Minibinder design against the p-hydroxyphenylacetate 3-hydroxylase reductase component

The target was the reductase component of p-hydroxyphenylacetate 3-hydroxylase from Alphaproteobacteria.

Target sequence: MTEQNNKPDEGHSRFAFDQSHGLPIDHDRRAFRAALGRFPTGVAVVTAQGAEGQPIGITINSFSSVSLEPPLVLWSVDHQASRAADFIRAEHFVVSVMAEDQGQLARQFAGPEDKRFQDGRFHHVEWHPLGEDIPIPEGAVAVFLCRKYADYPGGDHRIIVGQVEQVISRTANALLFHDGVLRPLA

Starting binder: MSKEDAEKLRARYLDALLDAYDEGITQEQFDATLAAMDEALAKGASKDDLYEIGVEFTGEENFFLDLI

In silico complex, binder last:
């Protein structure tokens, strides 16, 4: 029996077109996460108002466009994330796309919940008629002000769709997430 | 937390620790970190507590960085 982890470096394509080289997904969670990481993404911070009126925020890499008419975007939240229920119920939320120099802020919002707003500078947006007050990190390359449109089951995550009410962007390099690492674009 | 939730959390930080080992932490660091995290989990540590232990013991800023 040949050792499959000892594959020869043959100079041929190492594509997964041949199913004999694939890994069963239900037996290798590390391989699945590694494969997902091969797809570089942007990095965003989602902010909203929690159930008790407090600010909540979380770093994501799951942001995607959905529709132009109406203007829809999506993201997903792990059910085990701090404040997941609050993000799911939130009537409004803001997606802030992180700039290439905002890696520290991105790590901050991916870390312990009680430290997420400890450092940094934030603008505030009020939403009528409910009077929600939502912080927005300064320095983002794009900001999407969203009204909750829908949410859907997504396994161990909840998929959240927002209808974009306002957007602001600037020409600047974004922060990337690739191979499990936050990286500048250039 | 439930037994199931604790098992999932342990599986996740073991994966993160294996990734850190592949990236060059020593066997001594690996063993010490795992022991500290297992002890903390047994005492009811949260995911946030485990994150801080992992960063401190490995020196890896991206330890347990879980954007998905």
């Amino acid at each position: 029996m040949t050792e499959q982890n000892n594959k020869p470096d043959e100079g041929h394509s190492r594509f997964a077109f041949d199913q004999s080289h694939g890994l069963p997904i239900d037996h290798d969670r590390r391989a699945f996460r590694a494969a997902l990481g091969r797809f570089p993404t942007g990095v965003a911070v989602v902010t909203a108002q929690g159930a008790e009126g407090q600010p909540i925020g979380i770093t994501i890499n799951s942001f995607s466009s959905v529709s132009l008419e109406p203007p829809l975007v999506l993201w997903s939240v792990d059910h085990q994330a701090s404040r997941a229920a609050d993000f799911i119920r939130a009537e409004h939320f803001v997606v802030s796309v992180m700039a290439e120099d905002q890696g520290q802020l991105a790590r901050q919002f991916a870390g312990p919940e009680d430290k997420r707003f400890q450092d940094g500078r934030f603008h505030h947006v009020e939403w009528h008629p409910l009077g929600e007050d939502i912080p927005i990190p300064e320095g983002a390359v794009a900001v999407f002000l969203c009204r909750k449109y829908a949410d859907y089951p997504g396994g161990d995550h909840r998929i959240i769709v927002g209808q974009v009410e306002q957007v602001i962007s600037r020409t600047a390099n974004a922060l990337l997430f690739h191979d499990g690492v936050l990286r500048p674009l250039a | 937390m439930s037994k199931e939730d604790a098992e999932k959390l342990r599986a996740r930080y073991l994966d993160a620790l294996l990734d850190a080992y592949d990236e060059g932490i020593t066997q001594e660091q690996f063993d010490a970190t795992l022991a500290a995290m297992d002890e903390a989990l047994a005492k009811g540590a949260s995911k946030d507590d485990l994150y801080e232990i992992g960063v401190e013991f490995t020196g890896e800023e991206n330890f347990f960085l879980d954007l998905i």

All structures and outcomes here were computed, and none was confirmed by experiment.

Round 1 changed the binder's Leu18 to Glu and Asn62 to Asp, giving a better predicted binder that became the incumbent. On the first helix, Glu18 kept leucine's packing against the target's Arg30 and added a salt bridge. In the C-terminal loop, Asp62 turned a hydrogen bond to the target's Arg107 into a salt bridge. Both mutations paired an acid with an arginine, and either may have supplied the gain.

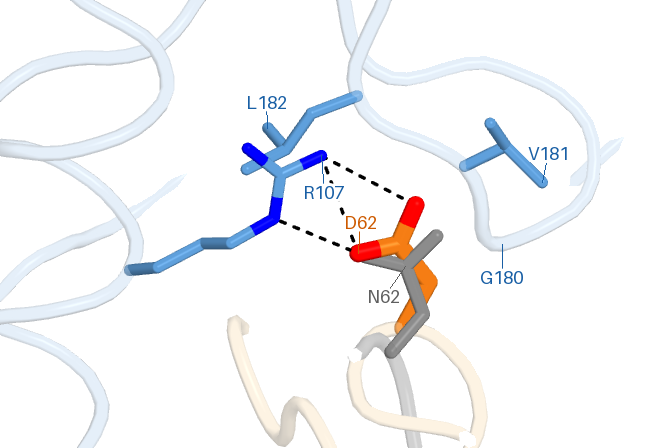
Asn62 to Asp, with the old side chain gray, the new one orange and the target's Arg107, Val181 and Leu182 blue. Here and below, any dashes link polar atoms that lie close in one sampled model; the text follows the consensus of the predictions, so the two can differ.

Round 2 tried Arg12 to Met and Asp19 to Leu, and modelled binding dropped. In the incumbent, these first-helix residues formed salt bridges with the target's Asp78 and Arg30, respectively, which hydrophobic side chains cannot do. The mutant could not be placed reliably on the target, so its contacts were unknown.

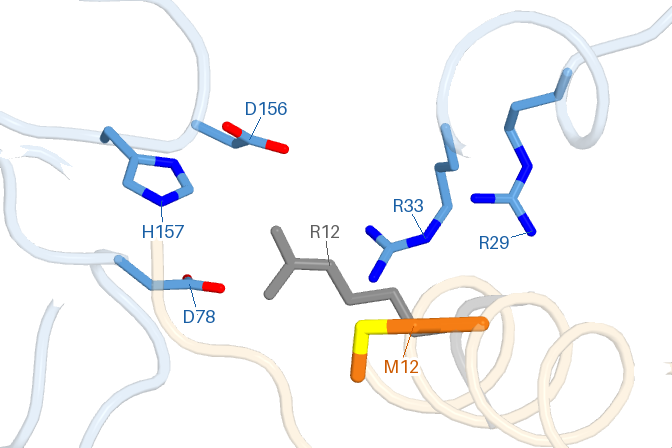
Arg12 to Met, with the target's Arg33, Asp78 and Asp156.

With Leu67 to Val and Ile68 to Tyr in round 3, binding was likely to be comparable, and the incumbent stayed. At the binder's tip, Val67 left the target's Thr59 but retained Phe177, reached Ile60 and made a backbone hydrogen bond with Asn61. Tyr68 spread from the target's Leu36 onto Arg33, Asn61 and Phe177, with no net benefit.

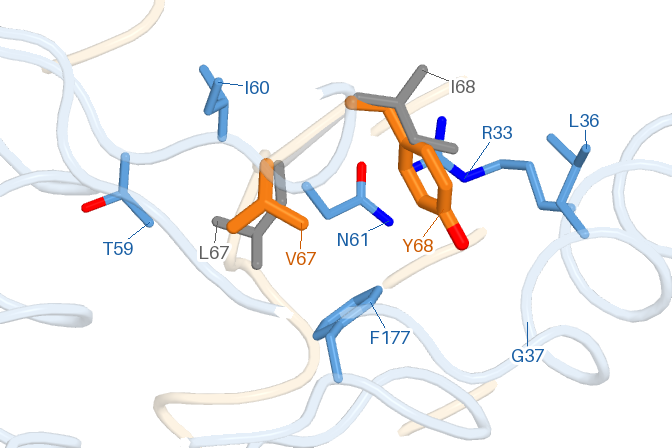
Leu67 to Val and Ile68 to Tyr, with the target's Leu36, Thr59, Asn61 and Phe177.

In round 4, Asp15 to Gln with Leu65 to Trp was harmful to predicted binding. The first helix gave up the charge that paired with the target's Arg29, and a bulky ring replaced the loop leucine lying against the target's Arg107 and Leu182. Lost attraction or crowding could have been responsible, but the docking was too uncertain to tell.

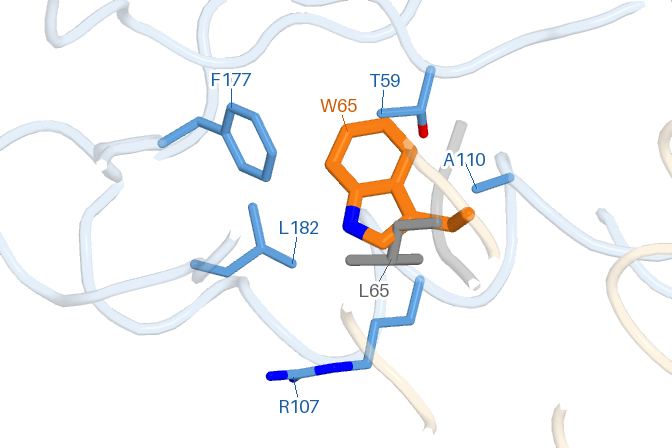
Leu65 to Trp, with the target's Arg107, Phe177 and Leu182.

When round 5 introduced Arg12 to Ser and Asp66 to Ser, computed binding weakened. Arg12 had paired with the target's Asp78, and Asp66 with its Arg33, although each also sat near a like charge. Neither short, neutral serine held a contact, suggesting that the attractions lost outweighed the repulsions relieved.

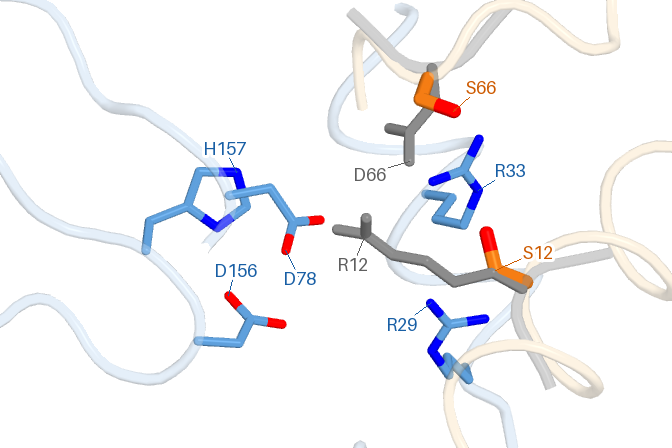
Arg12 to Ser and Asp66 to Ser, with the target's Arg33 and Asp78.

Round 6 combined Glu18 to Tyr, Asp19 to Pro and Asp48 to Tyr, making a worse binder in the model. Both mutated acids on the first helix lost their salt bridges to the target's Arg30, and proline may also have strained the helix. On the third helix, Tyr48 lay against the target's Ser82, Gly111 and Pro112 and hydrogen-bonded to Arg116, but gave up the aspartate's hydrogen bonds to Ser82 and Glu113.

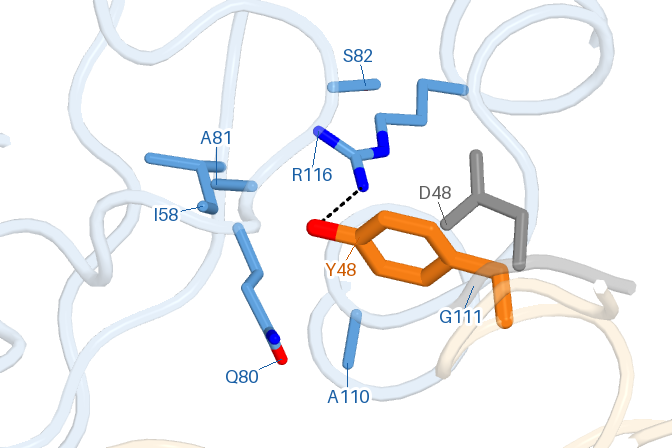
Asp48 to Tyr, with the target's Ser82, Gly111 and Arg116.

Round 7 tested Ala11 to Lys, Asp15 to Leu and Leu67 to Ile, and binding fell, per the model. Lys11 lost alanine's contact with the target's Arg29, plausibly through charge repulsion. Leu15 still touched the target's Arg29 and Arg30 but could form no salt bridge, while Ile67 slipped away from its Asn61.

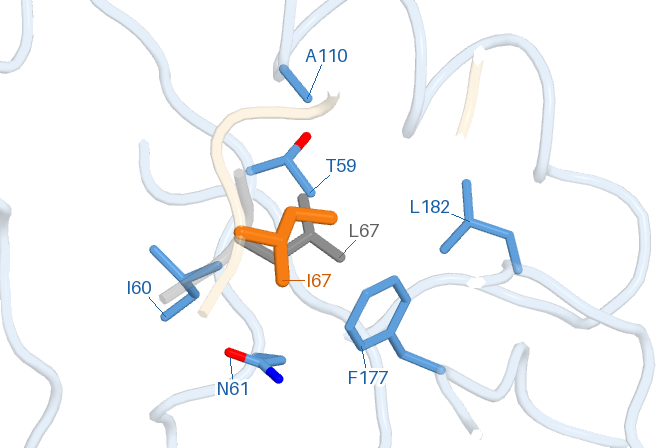
Leu67 to Ile, with the target's Thr59, Asn61 and Phe177.

After Leu9 to Ser and Glu61 to Gln in round 8, binding was expected to be similar, and neither was kept. Position 9 only grazed the target's Gln80 with either side chain. Gln61 rested on the target's Arg107 as the similarly shaped glutamate had, so charge seemed dispensable there at this stage.

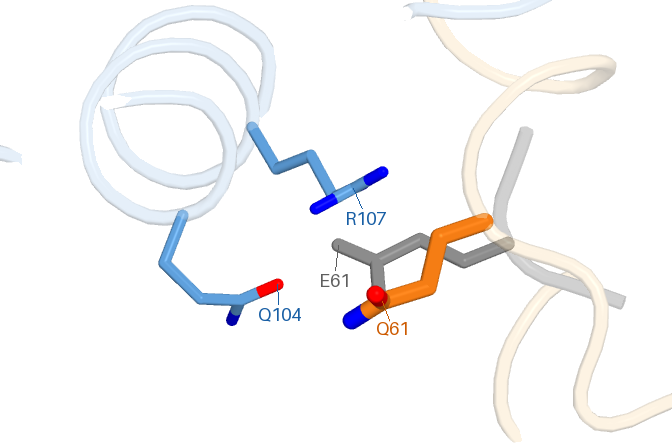
Glu61 to Gln, with the target's Gln104 and Arg107.

In round 9, Arg12 to Glu with Glu18 to Ala hurt predicted binding. The charge reversal at position 12 replaced a salt bridge to the target's Asp78 with a pairing of like charges. Ala18 still touched the target's Arg30 and hydrogen-bonded to it through the backbone, but its salt bridge was gone.

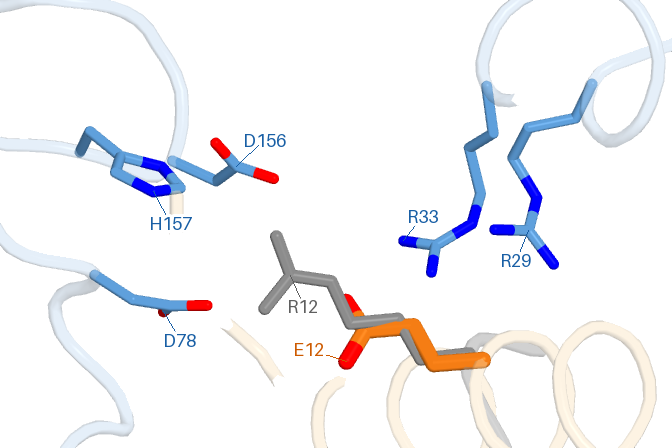
Arg12 to Glu, with the target's Arg33, Asp78 and Asp156.

Introducing Asp66 to Leu and Ile68 to Leu in round 10 left modelled binding essentially unchanged, and the incumbent stood. Leu66 lost both the salt bridge to the target's Arg33 and the unfavorable approach to its Asp78, while Leu68 only brushed the target. Asp66 thus looked expendable, which pointed toward Arg12 as the costlier loss in round 5.

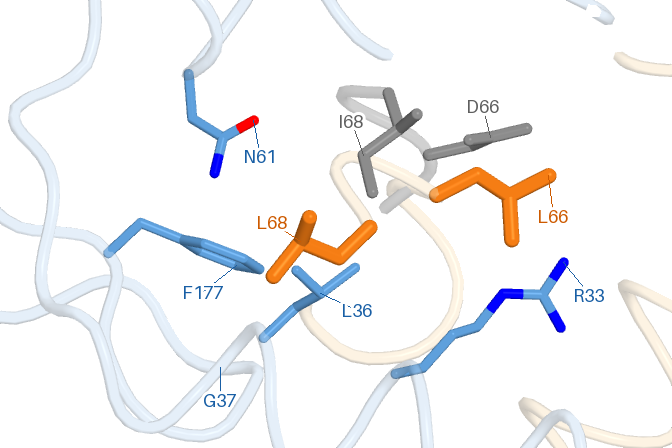
Asp66 to Leu and Ile68 to Leu, with the old binder overlaid on the new pose beside the target's Arg33, Leu36 and Phe177.

Round 11 changed only Met37 to Trp, yielding a better predicted binder and a new incumbent. Neither side chain at this second-helix position held a contact with the target. Elsewhere, Asp48, Tyr51 and Asp62 settled against the target's Gly111, Ala110 and Leu182, respectively, as other contacts faded. The larger ring may have adjusted the binder's own packing, but the contacts offered no direct explanation.

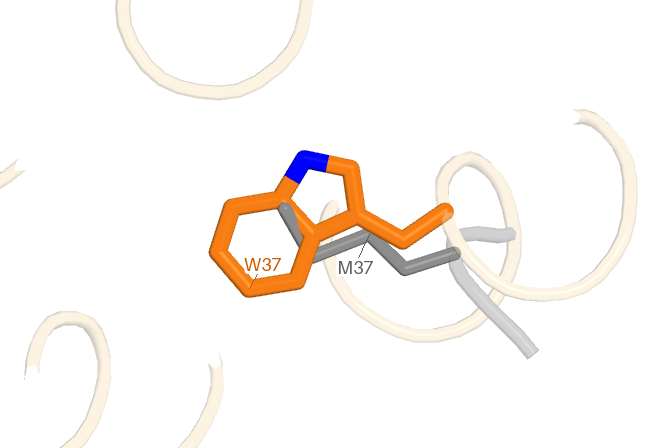
Met37 to Trp, with no target residue near enough to show.

Round 12 tried Glu61 to Tyr and Leu67 to Ile, and computed binding dropped sharply. Glu61 had by now formed a salt bridge with the target's Arg107, against which tyrosine could only rest. Ile67 preserved the leucine's packing, but its backbone hydrogen bond to the target's Arg33 disappeared, as did the salt bridge from Asp66. Since glutamine had been tolerated at 61, the ring or the isoleucine may have mattered more than the charge.

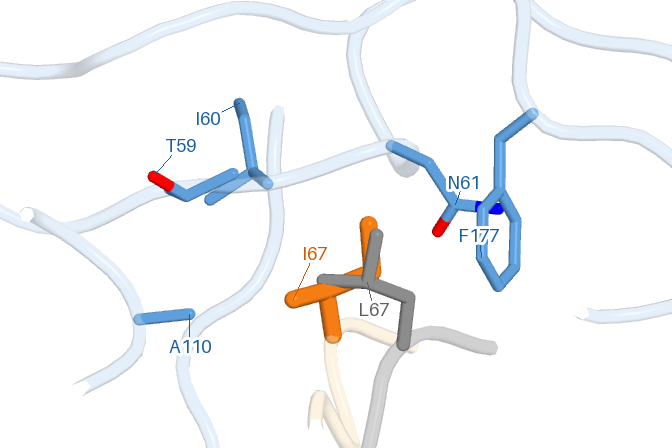
Leu67 to Ile, with the target's Thr59, Ile60, Asn61 and Phe177.

With Asp19 to Ser and Asp62 to Asn in round 13, binding was likely to be far poorer. Ser19 offered the target's Arg30 only a hydrogen bond, and neighboring Glu18 lost its salt bridge too. Asn62 let go of the target's Arg107 and Leu182, touching just Val181. Polar but neutral groups appeared to be poor substitutes for this pair of acids.

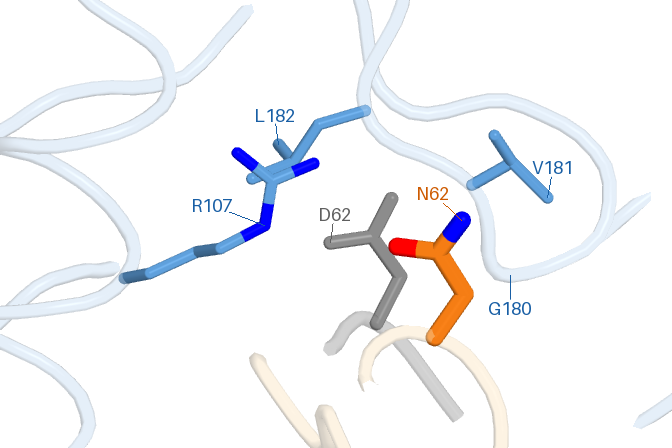
Asp62 to Asn, with the target's Arg107, Val181 and Leu182.

In round 14, Ser46 to Tyr with Phe63 to Val benefited predicted binding, and both were carried forward. From the loop before the third helix, Tyr46 reached the target's Ala81 and Ser82, where serine had made no lasting contact. Adjacent Lys47 also engaged the target's Asp78 and Gln80. Position 63 only skimmed the target's Gly180 before and after, so the tyrosine was the likelier contributor, though it was not tested alone.

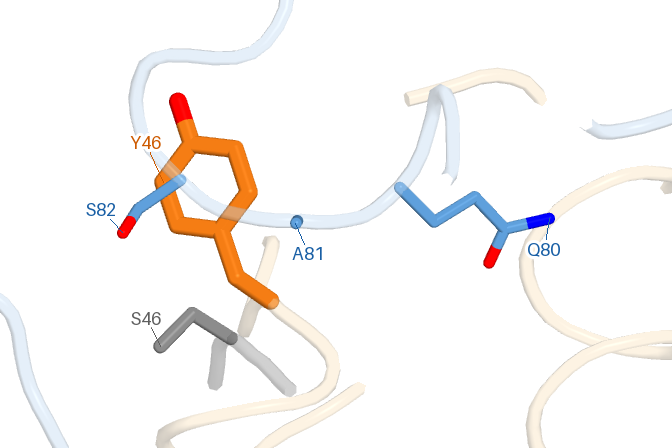
Ser46 to Tyr, with the target's Gln80, Ala81 and Ser82.

When round 15 introduced Tyr46 to Ser and Asp62 to Val, modelled binding weakened greatly. The mutations removed the ring that covered the target's Ala81 and Ser82, along with the acid that paired with its Arg107. No dependable binding arrangement emerged, so the damage could not be divided between them.

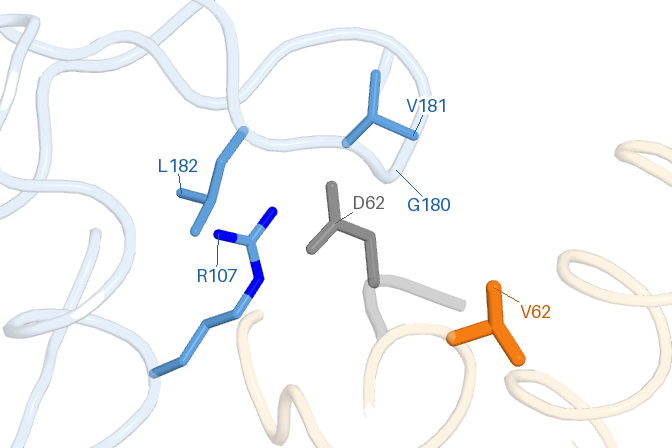
Asp62 to Val, with the target's Arg107, Val181 and Leu182.

Round 16 made Ala6 to Arg and Phe57 to Ile, with no real change in predicted binding, and neither was adopted. These positions on the first and third helices made no steady contact with the target in either form, consistent with the flat result.

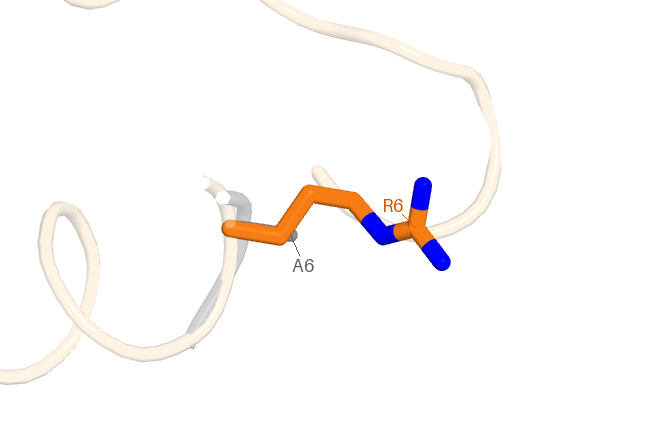
Ala6 to Arg, with no target residue within range.

Round 17 tested Ala6 to Arg, Tyr13 to Phe and Glu23 to Ala; binding rose, per the model, and all three were kept. None of these first-helix residues held a target contact before or after. Asp48 gained packing on the target's Arg116, and Leu67 and Ile68 regained contacts with its Arg33 and His157, while some others lapsed. The effect was presumably indirect and could not be assigned to one mutation.

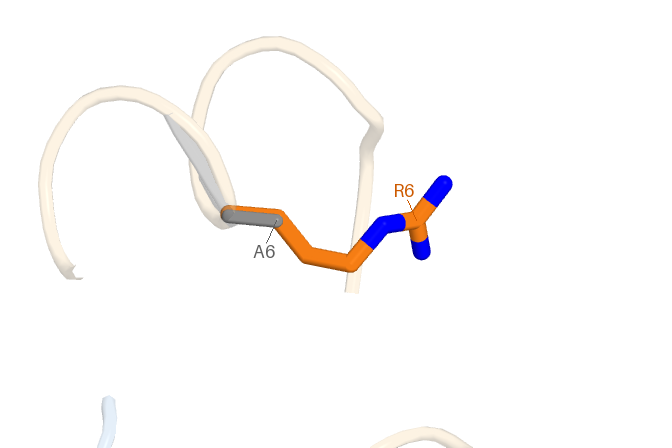
Ala6 to Arg, with no target residue close enough to draw.

The round 17 design was the overall best, with a confidently modelled interface and far better predicted binding than the start.

Final binder: MSKEDREKLRARFLDALEDAYDAGITQEQFDATLAAWDEALAKGAYKDDLYEIGVEFTGEEDVFLDLI

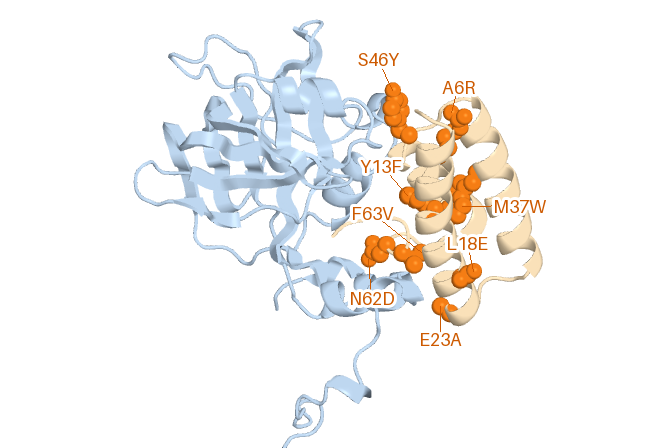
The final complex, with the target pale blue, the binder pale orange and side chains differing from the start as orange spheres.

Overall, the predictions favored acids facing the target's arginines: the binder's Asp15 against Arg29, its Glu18, Asp19 and Asp22 around Arg30, and its Asp62 against Arg107. They also favored the binder's Arg12, which ended up paired with the target's Asp78 and Asp156. A second patch placed the binder's Tyr46 on the target's Ala81 and Ser82, with Lys47, Asp48 and Glu52 meeting the target's Asp78, Arg116 and Lys115, respectively. In the binder's tail, leucines suited position 65, against the target's Arg107 and Leu182, and position 67, against its Thr59, Asn61 and Phe177. Away from the interface, Trp37 helped, while positions 9, 66 and 68 tolerated some change.

The predictions argued against removing the charge at binder positions 12, 15, 19 or 62, against large rings at 61 or 65, and against isoleucine at 67. Each of those warnings came from mutations made in combination, so they were firmest where several different substitutions agreed.